Biochemist: The target is a STAS/SEC14 domain-containing protein from Rhizobium: MFTLLTDLPSAVLGFEARGKFTAADYETVLMPAMDAAIKNGPVNLLFVLPEGFHGMELKALRDDLAFGLKHFHDFRKFAFVTDDEAMAALTRNFAFMIPAEMQVFAMAERDRAVSWLQA

The starting minibinder is: DEEEEDDLFIRYLYIKFIEYALASRAGEEVVEELLELLESIDDDESPSEALDKIYEALQEIMKKFFQ

Predicted starting complex, target first:
């Protein structure tokens, strides 16, 4: 489940993610917010993962990946805020392939993530 | 094992990393190839099977552009 975060700087689009990634999450939360935000220039994405995430629907996965491909030039920076050790390992293992535009932060570092997204 | 569902989101994020990196480096023809792959995924496939197909396609494209 994704919920839109508020009280962020205008160039930062943020979501909190918990539980399962569903087609309803994509269609009613992610896609409308991303579609609106890209009209104002490159978007910096913030994803906050306070808990475990347990599955996804195929339609949500497919539609979100397709949106990212169609609009890859509309996104500038990506920040993931999580204490999940698998995410930290992912970032370290693929650092050589990842542009400097992506970073993972601890939950305690959320404000640093927002500042980094604006740099 | 039953851990596969917990791993799905991490695998999805991993694919988003590769997708972004590859689209940024290889351009529109690669983007269109991947979009066609996504459209070909049957609605009855599991998320895990879909992620495997996408990952394999991304690796093949990476060989073409980064060999």
């Amino acid at each position: 489940m994704f919920t839109l975060l508020t009280d962020l700087p205008s160039a930062v689009l943020g979501f909190e993610a918990r539980g399962k990634f569903t087609a309803a999450d994509y269609e009613t939360v992610l896609m409308p917010a991303m579609d609106a935000a890209i009209k104002n220039g490159p978007v910096n994405l913030l994803f906050v993962l306070p808990e475990g995430f347990h599955g996804m629907e195929l339609k949500a996965l497919r539609d979100d990946l397709a949106f990212g491909l169609k609009h890859f030039h509309d996104f500038r920076k990506f920040a993931f805020v999580t204490d999940d050790e698998a995410m930290a390992a992912l970032t370290r293992n693929f650092a050589f392939m990842i542009p400097a535009e992506m970073q993972v932060f601890a939950m305690a570092e959320r404000d640093r993530a927002v500042s980094w997204l604006q740099a | 094992d039953e851990e596969e569902e917990d791993d799905l989101f991490i695998r999805y994020l991993y694919i988003k990393f590769i997708e972004y990196a590859l689209a940024s480096r290889a351009g529109e023809e690669v983007v269109e190839e991947l979009l066609e792959l996504l459209e070909s995924i049957d609605d009855d496939e599991s998320p895990s099977e879909a992620l495997d197909k996408i990952y394999e396609a991304l690796q093949e494209i990476m060989k073409k552009f980064f060999q």

How does it sit?

Structural biologist: Every structure and binding outcome here is computed, and none comes from an assay. The binder's first helix lies along a largely hydrophobic surface that includes target Phe53, Leu65, Met87 and Ile98. Its second helix covers target Ala66 and Leu69, and its third reaches target Leu58 and Leu61. Binder Tyr12 and Lys16 make polar contacts with target Asp64, while binder Asp43 pairs with target Arg62.

Biochemist: Is weaker binding predicted with binder edits Phe9→Leu, Ser24→Arg and Ile54→Gln?

Structural biologist: No, comparable binding is expected. The smaller Leu9 keeps target Phe53 and Met56 but loses Phe2 and Leu49, while Arg24 hydrogen-bonds to the backbone of target Phe75, perhaps compensating. Gln54 makes no lasting contact. The starting design remains the parent sequence.

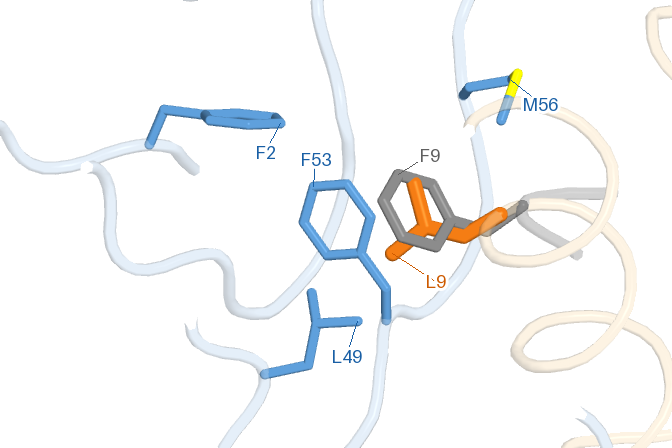
Phe9→Leu near target Phe2, Leu49, Phe53 and Met56, with the old side chain gray, the new orange and target residues blue. Here and below, any dashes link polar atoms that lie close in one sampled model; only those that persist from model to model count as bonds in the text.

Biochemist: What's the outcome of Leu13→Glu, Ile18→Pro, Tyr20→Phe and Leu38→Pro?

Structural biologist: A large predicted reduction, with no reliable placement of the binder. Prolines probably disrupt the first two helices, and Glu13 puts a charge where leucine met target Phe80 and Met87. No edit can be blamed alone.

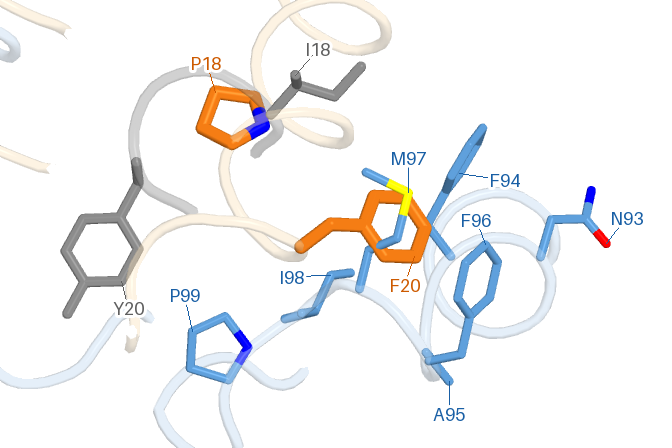
Tyr20→Phe and Ile18→Pro, overlaid on the parent sequence's pose, near target Met97, Ile98 and Pro99.

Biochemist: Does Leu13→Ile weaken predicted binding?

Structural biologist: No, predicted binding looks unaffected. Isoleucine touches the same target Phe80 and Met87, so this spot seems to accept either hydrophobic shape. The edit is not kept.

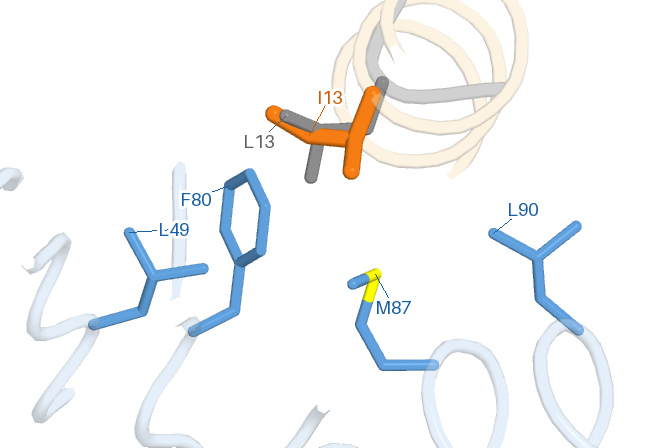
Leu13→Ile beside target Phe80 and Met87.

Biochemist: Claim: the Ala21→Gly design and the parent sequence are predicted to bind about equally. True or false?

Structural biologist: False; it is predicted to bind better and becomes the parent sequence. Position 21 only grazes target Met97 either way. Binder Leu13 and Phe17 trade target Phe80 for Leu90 and Phe94 respectively, so removing the methyl may let the helix settle differently.

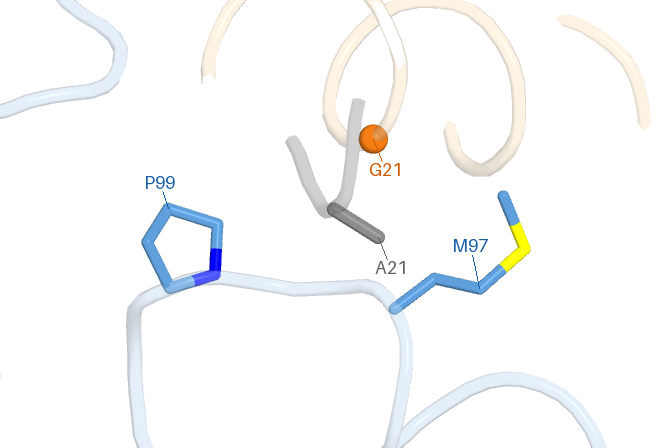
Ala21→Gly near target Met97 and Pro99.

Biochemist: What's the likely effect of Glu5→Asn, Phe9→Leu, Tyr20→Ile and Pro47→Val?

Structural biologist: A predicted gain, and all four carry forward. Asn5 reaches target Phe53 and His54, where glutamate had no stable contact. Ile20 exchanges target Gly68 and Phe78 for Phe72, Val47 sits more firmly against target Met56 and Leu58, and Leu9 keeps phenylalanine's partners. The credit cannot be divided.

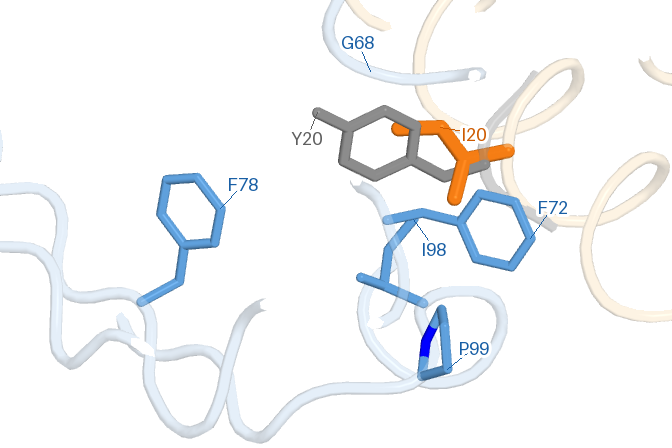
Tyr20→Ile among target Gly68, Phe72, Phe78 and Ile98.

Biochemist: Is the design with Ile10→Met, Glu19→Met and Ser24→Asn expected to bind less well than the parent sequence?

Structural biologist: No, better binding is expected, and all three are kept. Their contacts stay the same, though binder Ile20 adds target Gly68. Plausibly, methionine suits the nonpolar target Leu65 and Leu69 better than charged Glu19 does.

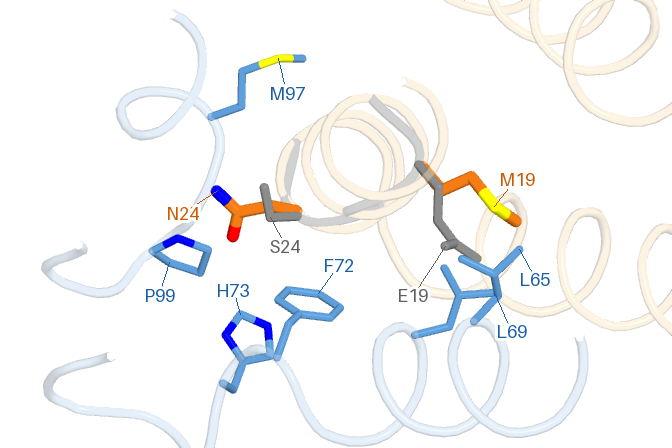
Ser24→Asn and Glu19→Met beside target Leu65, Leu69, Phe72 and Pro99.

Biochemist: What's the binding outcome of Tyr12→Met, Met19→Phe and Ile20→Phe?

Structural biologist: A large predicted reduction. Met12 cannot make tyrosine's hydrogen bond to target Asp64. Phe20 leaves target Phe72 and Ile98 for Leu65 and Leu69, which Phe19 also touches, so the adjacent rings may crowd each other.

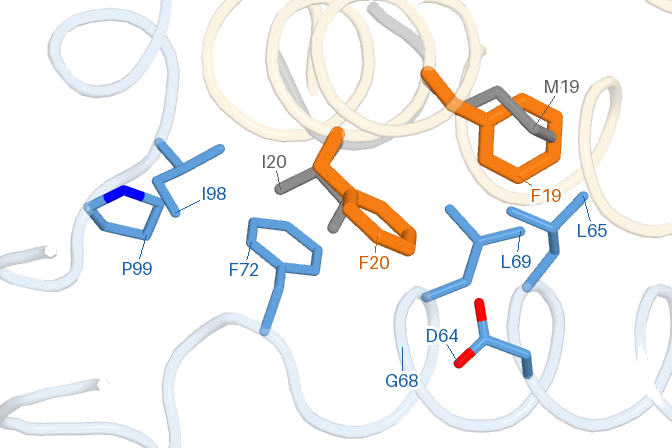
Ile20→Phe and Met19→Phe near target Leu65, Leu69, Phe72 and Ile98.

Biochemist: Do Asp6→His, Val31→Lys and Glu45→Leu weaken computed binding?

Structural biologist: No, they are predicted to strengthen it, and they join the parent sequence. Asp6 sat near target Asp84, a like charge, whereas His6 hydrogen-bonds to it, which may relieve a repulsion. Lys31 rests against target Leu69, while Leu45 only brushes target Leu58.

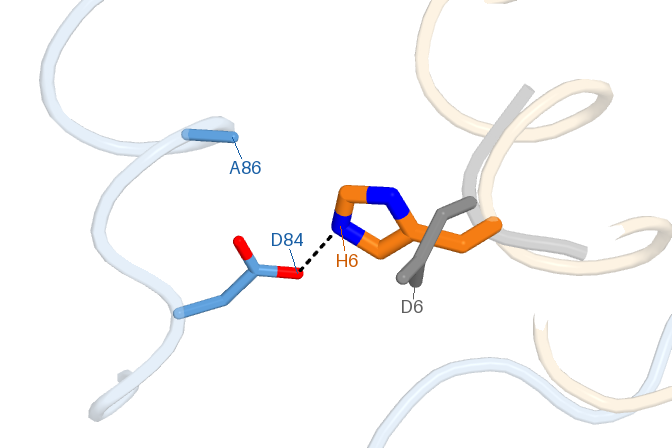
Asp6→His beside target Asp84 and Ala86.

Biochemist: True or false: Tyr12→Ala, Tyr14→Gly and Phe17→Met leave predicted binding about equal?

Structural biologist: True, so the parent sequence stands. Ala12 retains only target Met56, losing the Asp64 hydrogen bond, and Gly14 gives up target Phe94. Met17 keeps most of phenylalanine's hydrophobic neighbors. The contacts don't explain why losing two tyrosines costs so little.

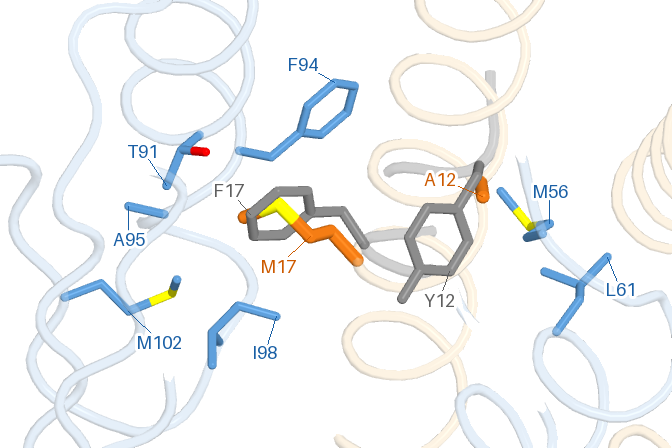
Phe17→Met and Tyr12→Ala near target Met56, Leu61, Phe94 and Ile98.

Biochemist: What's the likely effect of Ile15→Tyr, Ala23→Val and Asp43→Trp?

Structural biologist: A predicted loss. Trp43 lies against target Leu58, Lys59 and Arg62 but forfeits the Arg62 salt bridge, which may matter more. Binder Arg25 also loses its hydrogen bond to the backbone of target Met97. Val23 still meets target Phe72, and position 15 stays unengaged.

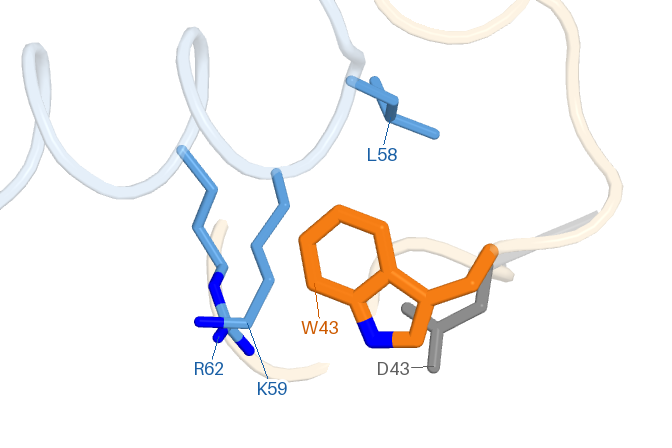
Asp43→Trp beside target Leu58, Lys59 and Arg62.

Biochemist: Is weaker binding predicted for Asn5→Asp, Phe17→Ile and Leu22→Ile?

Structural biologist: No, comparable binding is expected, and none is kept. Ile17 holds target Phe94 and Ile98 and adds Met97, while releasing Leu90, Thr91 and Met102. Asp5 preserves asparagine's contacts, and position 22 remains off the interface.

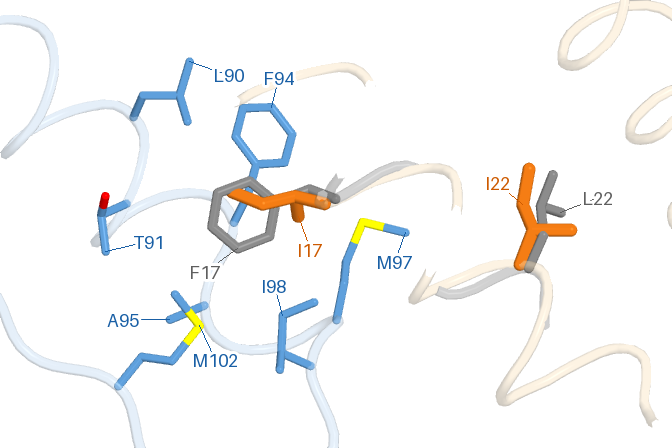
Phe17→Ile and Leu22→Ile, with target Leu90, Phe94, Met97 and Ile98.

Biochemist: What's the outcome of Phe17→Ile with Asn24→Met and Asp42→Glu?

Structural biologist: A large predicted reduction. Ile17 makes the contacts it made when tolerated, and Met24 and Glu42 keep their predecessors' neighbors. Binder Ile18 and Arg25 both let go of target Met97, which may contribute, but the contacts hardly explain so steep a drop.

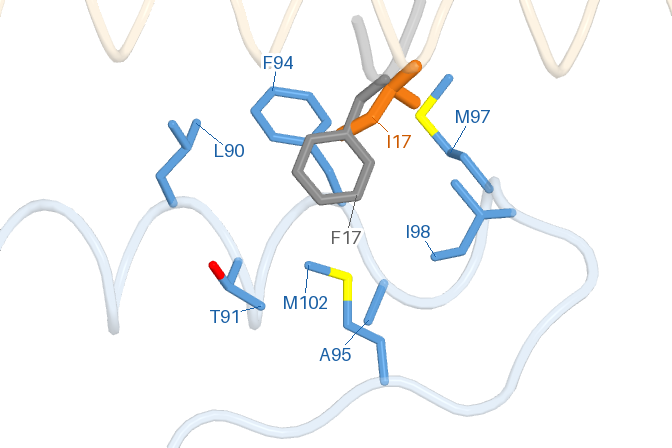
Phe17→Ile among target Leu90, Phe94, Met97 and Ile98.

Biochemist: Do Leu9→Tyr, Ile20→Tyr and Asn24→Phe weaken modelled binding?

Structural biologist: No, predicted binding looks unaffected, so the parent sequence stays. Tyr9 adds target Phe21, Leu49, Phe80 and Met87. Tyr20 loses target Phe72 but hydrogen-bonds to the backbone of target Asp64, and Phe24 keeps target Phe72 and Pro99. More contact brings no net benefit here.

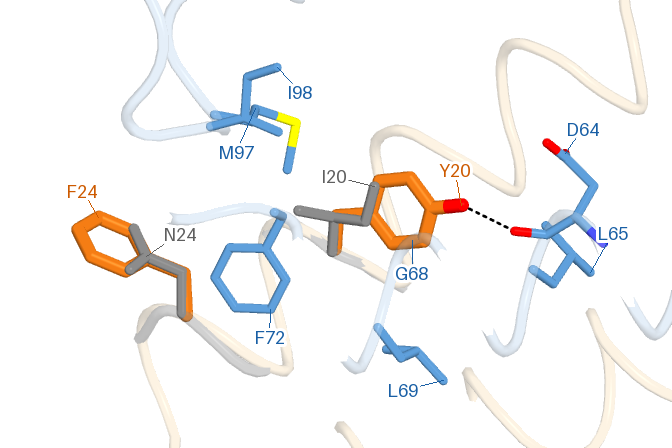
Ile20→Tyr and Asn24→Phe near target Asp64, Gly68, Phe72 and Ile98.

Biochemist: Claim: the design with Tyr14→Leu, Ala23→Met and Ile41→Val is expected to bind about as well as the parent sequence. True or false?

Structural biologist: False; it is predicted to bind worse. Leu14 keeps target Phe94, Met23 adds target Leu69, and Val41 adds target Leu58. Yet binder Tyr12, Ile18 and Ile20 each lose a contact, so the bulkier Met23 may nudge the helix aside.

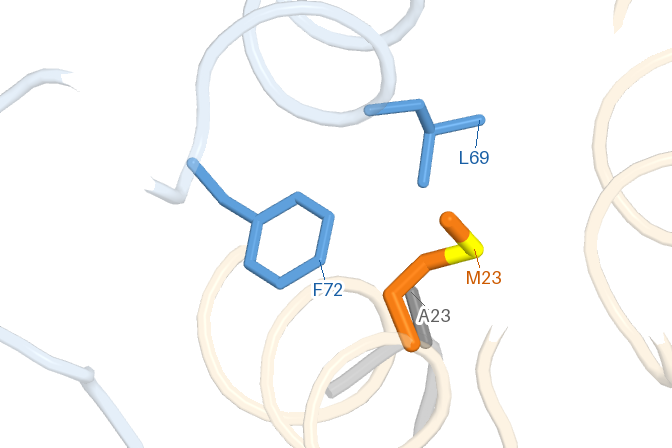
Ala23→Met beside target Leu69 and Phe72.

Biochemist: What's the likely effect of Met10→Leu, Lys16→Met and Leu35→Phe?

Structural biologist: A predicted loss. Leu10 and Phe35 retain their partners, while Met16 keeps target Leu65 but cannot form the salt bridge with target Asp64. That missing charge pair is the likeliest cause.

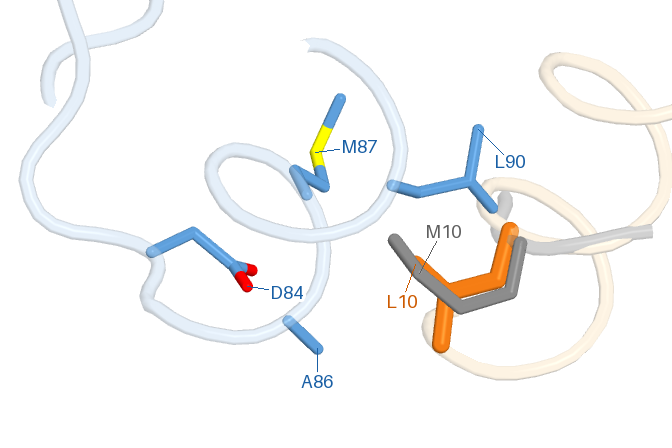
Met10→Leu beside target Ala86, Met87 and Leu90.

Biochemist: Is the design with Tyr12→Pro, Ile20→Leu and Ile54→Thr expected to bind less well?

Structural biologist: Yes, weaker binding is predicted. Pro12 loses target Asp64 and Leu65, but so did the tolerated alanine, so helix distortion is a better suspect. Leu20 keeps isoleucine's contacts and adds target Leu69, while Thr54 makes no lasting contact.

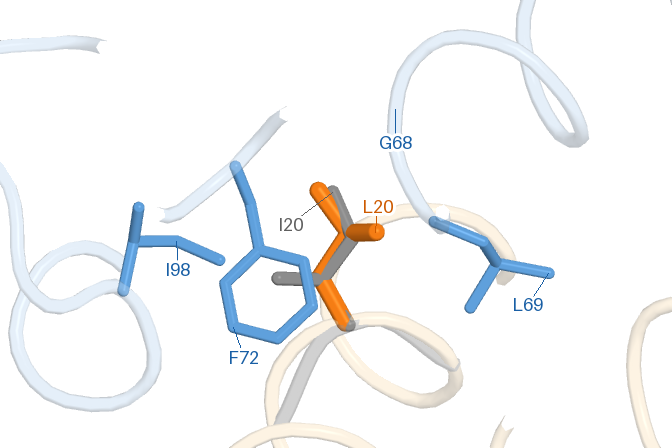
Ile20→Leu among target Gly68, Leu69, Phe72 and Ile98.

Biochemist: Which design comes out best overall?

Structural biologist: The one completed by Asp6→His, Val31→Lys and Glu45→Leu. It is predicted to bind far better than the start, with a confidently modelled interface: DEEENHDLLMRYLYIKFIMIGLANRAGEEVKEELLELLESIDDDLSVSEALDKIYEALQEIMKKFFQ

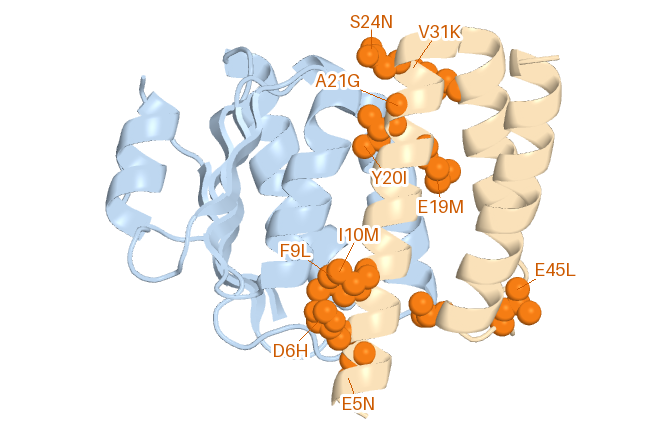
The final complex, with the target pale blue, the binder pale orange and side chains that differ from the start as orange spheres.

Biochemist: What does this target want from a binder?

Structural biologist: The predictions favor a hydrophobic first-helix face: binder positions 9, 10 and 13 against target Phe53 and Met87, 17 against target Phe94 and Ile98, and 19 and 20 against target Leu65, Leu69 and Phe72. Positions 9, 13 and 17 accept several shapes. Binder Leu35, Leu38 and Val47 extend that surface, and small residues seem best at 21 and 23.

Among polar contacts, they favor binder Lys16 opposite target Asp64, binder Asp43 opposite target Arg62, binder His6 rather than an acid near target Asp84, and binder Arg25 reaching the backbone of target Met97. They argue against prolines within helices, charge at 13, paired aromatic rings at 19 and 20, and trading salt bridges for hydrophobic bulk. Most edits come in groups, so these preferences remain inferences.